The target is the bacterial S23 ribosomal protein.

Target sequence: MSKVERFEDLIAWQKARSLTKHIYQVTQEGDFAKDFGLARQIQISAVSIMSNIAEGFERTHLGEFYQFLSISKSSCAELRSQIYVALDIGYLEKDKFNQLLYEAEEVARIVGGLRISINKQKQQNNSKLKTQ

Starting minibinder sequence: MKSKEEELEEIIKAVIEDFNEEYNKYKKRFNEAPAKLKSDGGSEETEEEKEWLLQQMESFAKNLPYTLKEVIAFPERRQ

Computed backbone of the complex, before any changes:
């Protein structure tokens, strides 16, 4: 069982990093690259997923981590919405769109599971305090 | 008093239950749509919707191992 000592050890962060790399690759090609506005918004959403996971991990309290993970999950949904726009206006082929959609959903699900874990840990900690 | 192993088991159970609940929502939609829409209007479910639902169910199967690895490793990080 591997231990998590740094935010780079988080699978959620590693997957978000891969997604962000792929977002930058597609937004720098062809007609997509010429649409600076949409490309910039999509890139910001992807980076936000990574940044909120990392920032939340560095907080000392579970409630803060939960909050940052919630923001990260919302950024996944924002990114998903934005790549539908890119598909509809012809910047993404269907295969690439399906890959990015899968990756964004994958990150969101791993973050979601981590949020459930944090909530349960908070409940367990509160139960210990109440029995004292 | 709960052991650390018992606390971890509770966390894993909660994560798996959440996965199952979400998976079962997609499974129910996939199985029920034609039967629920068998009125004079006919079936409203499209090939695209069924493909999307299958993608969601497949995504759950692929994502659960990564989620469990993350959840198992995380409780040991904070002192």
């Amino acid at each position: 069982m591997s231990k998590v000592e740094r935010f780079e050890d988080l699978i959620a962060w590693q997957k978000a990093r891969s997604l962000t790399k792929h977002i930058y690759q597609v937004t720098q090609e062809g007609d997509f690259a010429k649409d600076f506005g949409l490309a910039r918004q999509i890139q910001i959403s992807a980076v936000s997923i990574m940044s909120n996971i990392a920032e939340g991990f560095e907080r000392t309290h579970l409630g803060e981590f939960y909050q940052f993970l919630s923001i990260s999950k919302s950024s996944c949904a924002e990114l998903r919405s934005q790549i539908y726009v890119a598909l509809d206006i012809g910047y993404l082929e269907k295969d690439k769109f399906n890959q990015l959609l899968y990756e964004a959903e994958e990150v969101a699900r791993i973050v979601g599971g981590l949020r459930i874990s944090i909530n349960k840990q908070k409940q367990q900690n509160n139960s210990k305090l109440k029995t004292q | 008093m709960k052991s650390k192993e018992e606390e971890l088991e509770e966390i894993i159970k909660a994560v798996i239950e959440d996965f199952n609940e979400e998976y079962n929502k997609y499974k129910k939609r996939f199985n029920e749509a034609p039967a629920k829409l068998k009125s004079d209007g006919g079936s409203e479910e499209t090939e695209e919707e069924k493909e999307w639902l299958l993608q969601q169910m497949e995504s759950f199967a692929k994502n659960l191992p990564y989620t469990l690895k993350e959840v198992i490793a995380f409780p040991e990080r904070r002192q």

Every structure and binding outcome here is a prediction from a modeled interface, not a measurement.

Round 1. Binder Asp18 rests on target Ile116, and binder Arg78 grazes target Thr60. Following D18K and R78F, how does binding compare with the parent sequence, the best design so far?

Prediction: It binds far worse, and the parent sequence stays. No reliable bound arrangement emerges. The charge reversal at position 18 may be responsible, but neither change is tested alone.

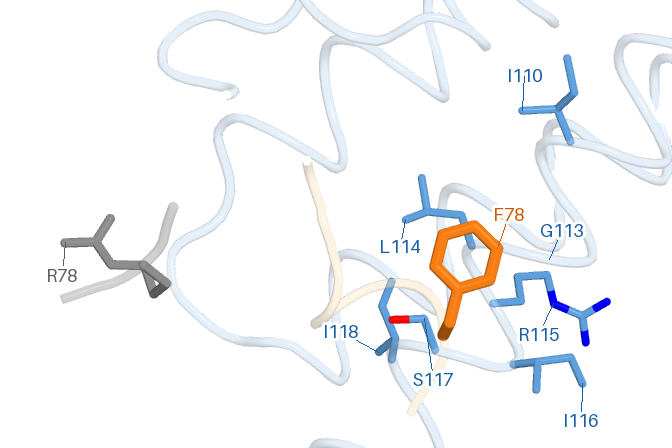
R78F overlaid on the parent pose, with the old side chain gray, the new one orange, and target residues including Leu114, Ile116 and Ser117 blue. Throughout, dashed lines are the polar contacts of just the one model drawn; the discussion ignores those that don't recur across predictions.

Round 2. Binder Val71 touches target Ser117, while binder Phe74 lies against target Phe65 and Leu114. Up, down, or flat: binding after V71I and F74I?

Prediction: Down. Ile71 keeps its contact, but Ile74 shifts to target Val4 and Leu10, and binder Glu70 loses target Ile110 and Leu114. Removing the aromatic ring may leave this hydrophobic patch less well filled.

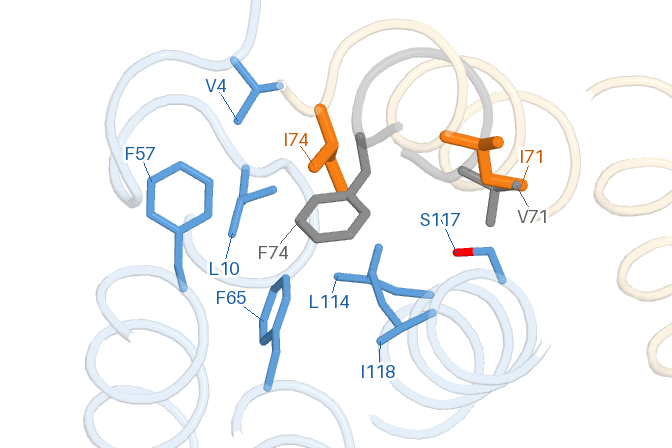
F74I and V71I with target Val4, Leu10, Phe65, Leu114 and Ser117.

Round 3. Binder Ile11 lies along target Ser117, Lys120, Gln121 and Gln124. Binder Phe60 and Thr67 meet target Arg109 and Ile110 respectively, and binder Pro75 brushes target Gln121. Which direction does binding move with I11V, F60Y, T67N and P75G?

Prediction: Sharply downward, with no dependable placement on the target. Valine offers less packing surface and glycine can loosen a helix, though the cause remains unresolved.

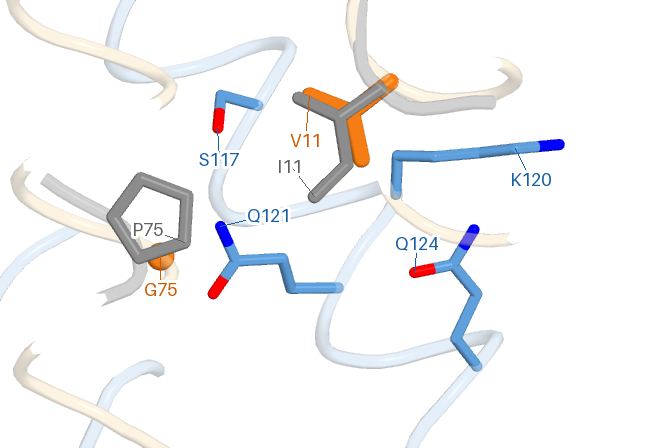
I11V and P75G with target Ser117, Lys120, Gln121 and Gln124.

Round 4. Binder Glu70 hydrogen-bonds to the backbone of target Ile11 and Ala12. Binder Glu7 engages target Gln124 and Lys128, while binder Phe60 and Arg77 meet target Arg109 and Phe57 respectively. Following E7K, F60L, E70K and R77V, how does the binder compare with the parent sequence?

Prediction: It binds far worse, and its position becomes uncertain. Lysine cannot accept hydrogen bonds from backbone NH groups as a carboxylate does, making E70K one plausible cause.

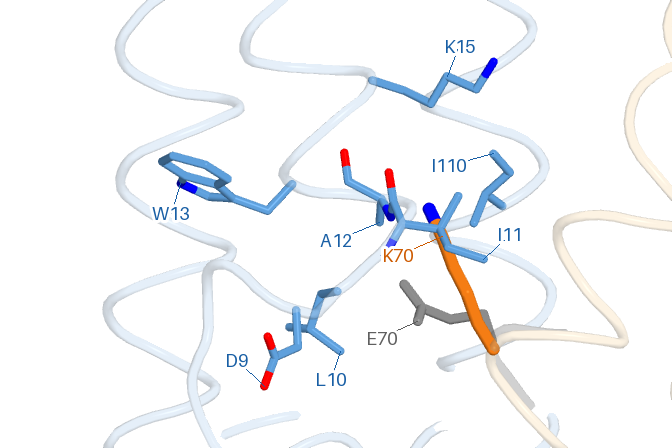
E70K overlaid on the parent pose, with target Leu10, Ile11, Ala12 and Lys15.

Round 5. Binder Lys69 leans on target Ile11. Binder Glu70, besides its backbone bonds, nestles among target Leu10, Ile11, Ile110 and Leu114. Up, down, or flat: binding after K69R and E70V?

Prediction: Far down, without a credible complex. Arginine preserves the charge at position 69, so suspicion falls on valine, which matches the hydrophobic surroundings but cannot replace the carboxylate's hydrogen bonds.

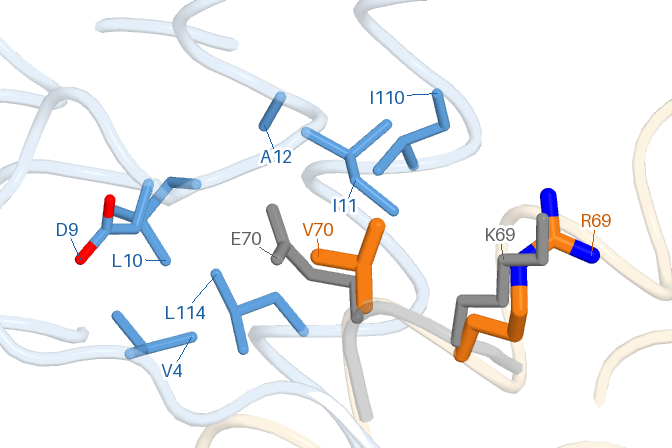
E70V and K69R overlaid on the parent pose, with target Leu10, Ile11 and Ala12.

Round 6. Binder Glu7 forms a salt bridge with target Lys128, binder Lys69 and Glu70 meet target Ile11, and binder Arg78 skims target Thr60. Which direction does binding move with E7L, K69L, E70V and R78M?

Prediction: Steeply downward. New contacts cannot be assigned reliably. E70V recurs with different companions, suggesting that added hydrophobic surface does not make up for the missing acid.

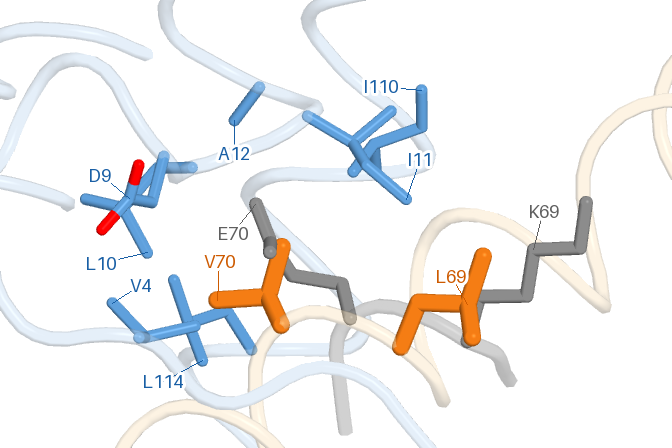
E70V and K69L overlaid on the parent pose, with target Ile11, Ile110 and Leu114.

Round 7. Binder Glu7 contacts target Gln124 and Lys128, and binder Phe74 covers target Phe65 and Leu114. Following E7Q and F74I, how does the binder compare with the parent sequence?

Prediction: It binds worse. Gln7 retains Gln124 but loses the salt bridge. Ile74 touches target Val4, Leu10 and Leu114, leaving Phe65 to binder Arg77. As in round 2, reduced aromatic packing around Phe65 is a possible cost.

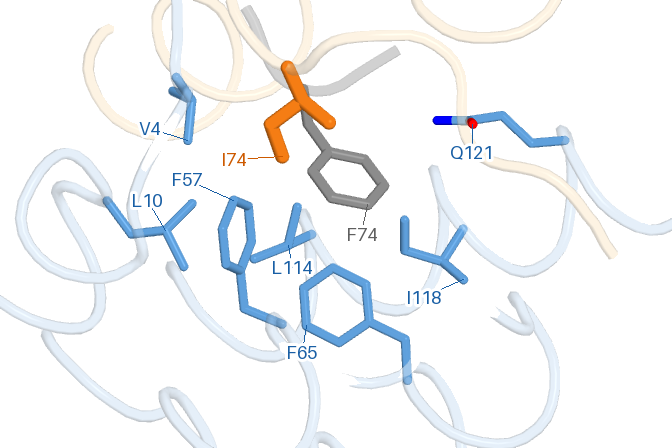
F74I with target Val4, Leu10, Phe65 and Leu114.

Round 8. Binder Glu7 pairs with target Lys128, and binder Glu70 holds the target backbone at Ile11 and Ala12. Up, down, or flat: binding after E7S and E70P?

Prediction: Down by a wide margin, with no trustworthy pose. Proline removes the carboxylate and may also distort the binder's second helix.

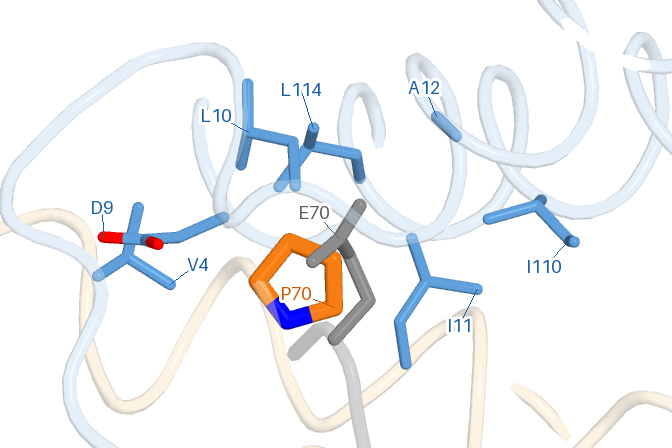
E70P overlaid on the parent pose, with target Leu10, Ile11 and Ala12.

Round 9. Binder Phe60 sits against target Arg109, and binder Pro75 only just reaches target Gln121. Which direction does binding move with F60Y and P75N?

Prediction: Upward, and both changes enter the parent sequence. Tyr60 stays against Arg109, while Asn75 hydrogen-bonds to Gln121. Binder Asn63 gains a bond to the backbone of target Glu106, and binder Arg77 switches its backbone partner from target Phe57 to Val4. Asparagine's amide plausibly suits the polar Gln121 better than proline does, although tyrosine may contribute too.

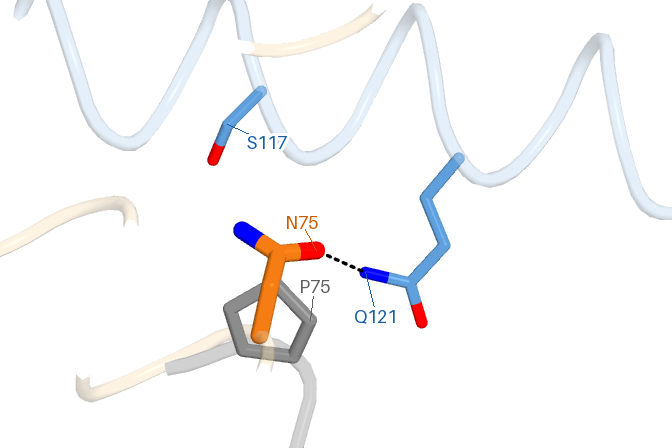
P75N with target Ser117 and Gln121.

Round 10. Binder Lys69 touches target Ile11, beside the backbone bonds made by binder Glu70. Following K69E and E70A, how does the binder compare with the new parent sequence?

Prediction: It binds far worse. Glu69 still touches target Ile11, but Ala70 keeps only target Leu114, and the bonds to target Ile11 and Ala12 disappear. This supports an anchoring role for the carboxylate, though the neighboring charge reversal could add to the loss.

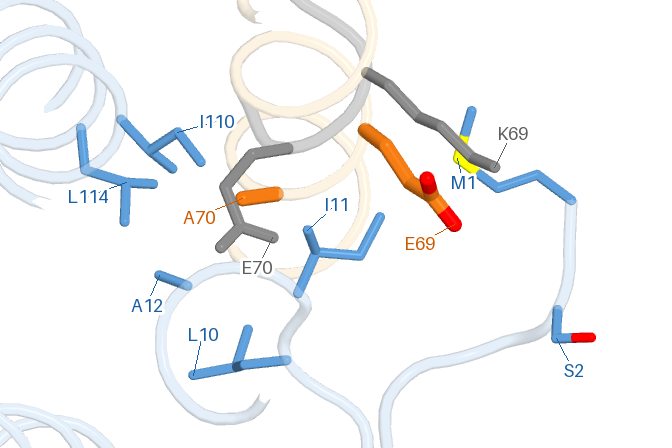
E70A and K69E with target Leu10, Ile11, Ala12 and Leu114.

Round 11. Binder Glu7 engages target Gln124 and Lys128, and binder Arg78 now hydrogen-bonds to target Gln121. Up, down, or flat: binding after E7M and R78F?

Prediction: Flat, so neither is kept. Met7 lies along target Lys120, Gln121 and Gln124, while Phe78 meets target Leu62 and Gln121. New packing may offset the lost polar interactions. This tolerance of R78F also points toward D18K as the problem in round 1.

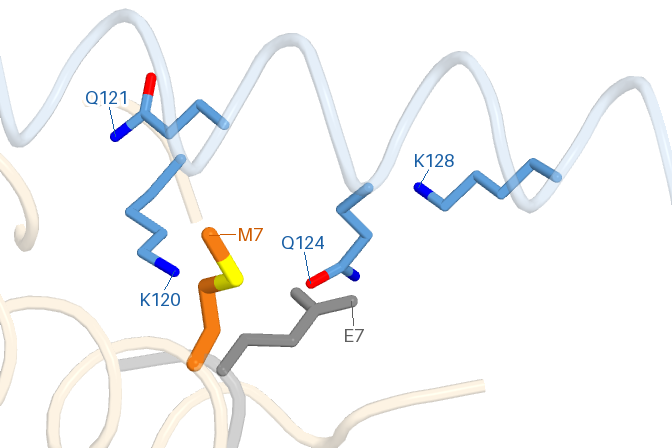
E7M with target Lys120, Gln121, Gln124 and Lys128.

Round 12. Binder Glu10 hydrogen-bonds to target Gln124, and binder Glu76 makes glancing contact with target Met1 and Lys3. Which direction does binding move with E10M and E76Y?

Prediction: Downward. Met10 settles on target Lys120, and Tyr76 finds no lasting partner. The lost hydrogen bond may matter, but it also vanishes in round 11 without a net penalty, so the contacts do not fully explain this.

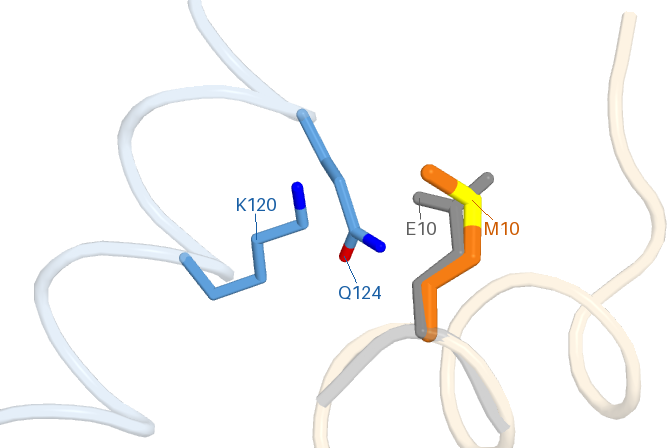
E10M with target Lys120 and Gln124.

Round 13. Binder Thr67 rests on target Ile110, while binder Gln79 has no consistent partner. Following T67W and Q79W, how does the binder compare with the parent sequence?

Prediction: It binds far worse. Trp67 spreads over target Glu106, Arg109 and Ile110, and Trp79 reaches target Phe57 and Leu62. However, binder Asn63 loses its Arg109 contact and its bond to the Glu106 backbone. A bulky ring at position 67 may crowd the closely fitted helices.

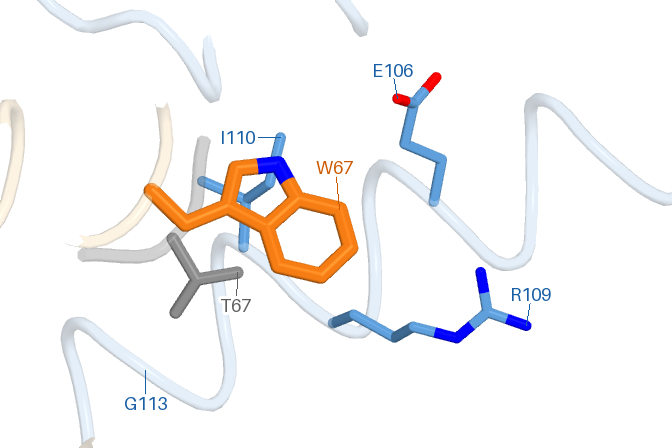
T67W with target Glu106, Arg109, Ile110 and Gly113.

Round 14. Binder Thr67 touches target Ile110, and binder Phe74 sits among target Phe57, Leu62, Phe65 and Leu114. Up, down, or flat: binding after T67E and F74W?

Prediction: Flat, leaving the parent sequence unchanged. Glu67 contacts target Arg109 and Ile110. Trp74 gives up Leu62 but hydrogen-bonds to target Gln121. The patch apparently accommodates a larger ring, and flexible glutamate may fit position 67 more easily than tryptophan.

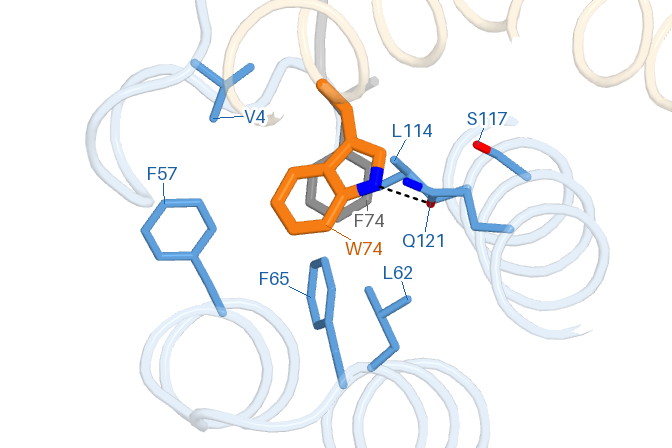
F74W with target Phe57, Leu62, Phe65, Leu114 and Gln121.

Round 15. Binder Ile11 contacts target Ser117, Lys120 and Gln124, and binder Ser59 meets target Tyr102 and Arg109. Binder Lys69 and Glu70 both touch the target's own Ile11. Which direction does binding move with I11H, S59Y, K69Y and E70F?

Prediction: Strongly downward, with no convincing bound structure. Loss of the acid at position 70 is again a likely factor, and the added rings may cause crowding.

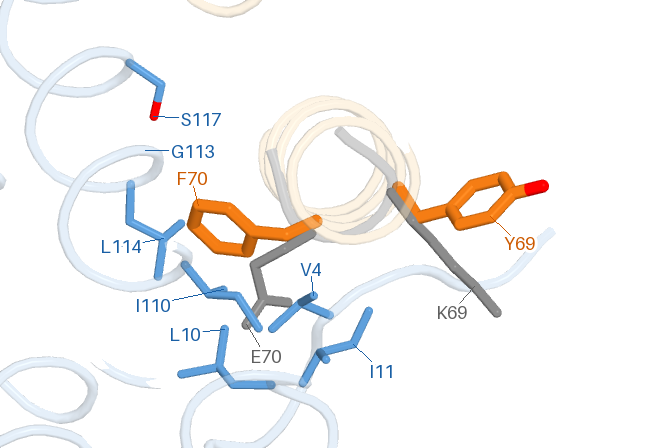
E70F and K69Y overlaid on the parent pose, with target Leu10, Ile11, Ile110 and Leu114.

Round 16. Binder Glu70 bonds to the backbone of target Ile11 and Ala12, and binder Phe74 fills the patch around target Phe65. Binder Arg77 and Arg78 hydrogen-bond to target Val4 and Gln121 respectively. Following E70D, F74I, R77K and R78F, how does the binder compare with the parent sequence?

Prediction: It binds better, and all four changes are carried forward. Asp70 preserves the backbone bonds with a shorter side chain. Ile74 contacts target Phe65 and Leu114, Lys77 bonds to the backbone of target Phe57, and Phe78 covers target Thr60, His61, Leu62 and Phe65. The new ring may supply the aromatic packing given up at position 74, which would explain why F74I fares differently here. No single change can be credited.

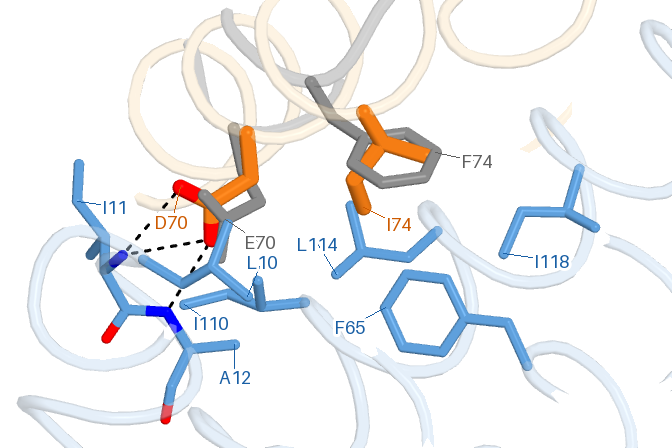
E70D and F74I with target Leu10, Ile11, Ala12, Phe65 and Leu114.

Round 17. Binder Leu54 makes no persistent target contact, whereas binder Tyr66 lies across target Ile11, Lys15 and Ile110. Up, down, or flat: binding after L54F and Y66L?

Prediction: Far down, and the binder cannot be placed with confidence. Leucine may fit this surface poorly, or Phe54 may disturb the binder's own fold. The contacts cannot distinguish these possibilities.

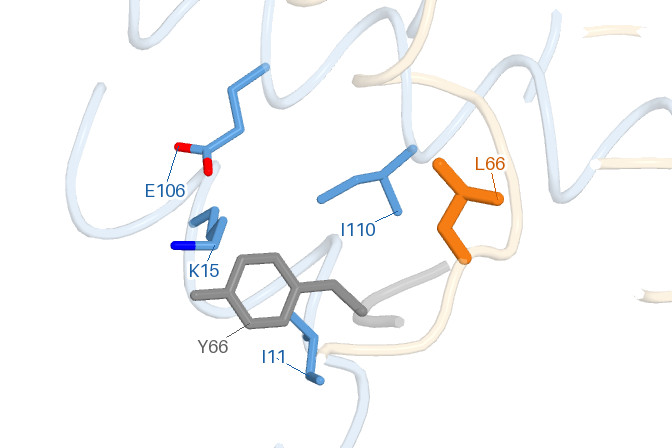
Y66L overlaid on the parent pose, with target Ile11, Lys15, Glu106 and Ile110.

Round 18. Binder Glu7 bonds through its backbone to target Gln124 and forms a salt bridge with target Lys128. Binder Lys62 hydrogen-bonds to target Tyr102. Which direction does binding move with E7Q and K62R?

Prediction: Nowhere; it stays about flat, and neither change is kept. Gln7 and Arg62 preserve the hydrogen bonds. The salt bridge appears dispensable, which makes F74I the likelier cause of the decline in round 7.

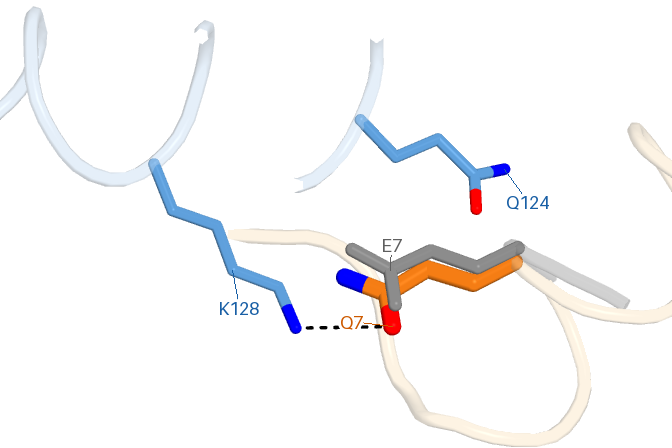
E7Q with target Gln124 and Lys128.

Round 19. Binder Ile11 touches target Ser117, Lys120, Gln121 and Gln124, and binder Tyr66 spans target Ile11, Lys15 and Ile110. Binder Glu76 brushes target Lys3, and binder Lys77 bonds to target Phe57. Following I11F, Y66Q, E76D and K77R, how does the binder compare with the parent sequence?

Prediction: It binds comparably, so the parent sequence stands. Phe11 loses Ser117, Gln66 keeps only target Ile11, and Asp76 has no stable partner. Arg77 adds a bond to the backbone of target Arg59. Gains and losses may cancel, and a ring at position 66 seems unnecessary in this combination.

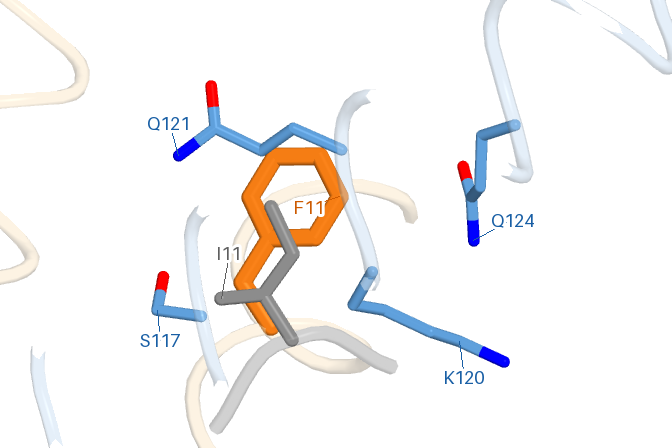
I11F with target Ser117, Lys120, Gln121 and Gln124.

The best design overall comes from round 16. It carries F60Y, E70D, F74I, P75N, R77K and R78F, has a confidently modeled interface, and is predicted to bind far better than the start.

Final sequence: MKSKEEELEEIIKAVIEDFNEEYNKYKKRFNEAPAKLKSDGGSEETEEEKEWLLQQMESYAKNLPYTLKDVIAINEKFQ

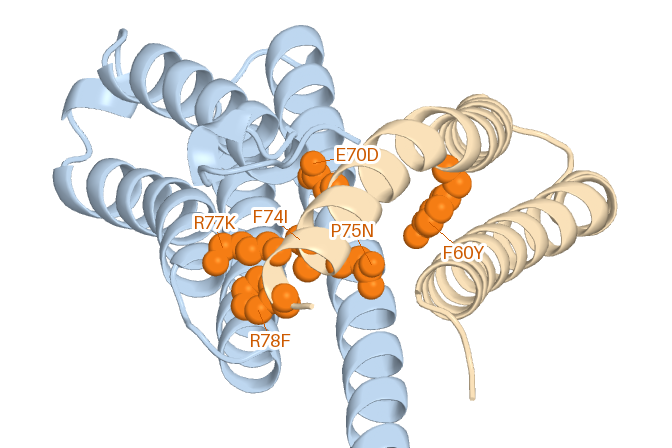
The final complex, with the target pale blue, the binder pale orange, and side chains that differ from the start shown as orange spheres.

The predictions most consistently favor an acid, glutamate or aspartate, at binder position 70 to accept hydrogen bonds from the backbone of target Ile11 and Ala12. Every variant lacking it fares far worse, although each also carries other changes.

They also favor hydrophobic cover for target Leu62, Phe65 and Leu114, from either an aromatic residue at binder position 74 or Ile74 accompanied by Phe78. Nearby, the favored binder has Asn75 bonding to target Gln121, and lysine or arginine at position 77 reaching the target backbone. Binder Tyr60 lies against target Arg109, while hydrophobic residues at binder positions 11 and 15 follow the target helix from Ile116 to Gln124. Binder position 7 is permissive.

Beyond keeping the acid at position 70, the predictions argue against isoleucine at binder position 74 without a compensating ring. Tryptophan at 67, lysine at 18, and the pairs L54F with Y66L and E10M with E76Y are also best avoided, though their individual effects remain uncertain.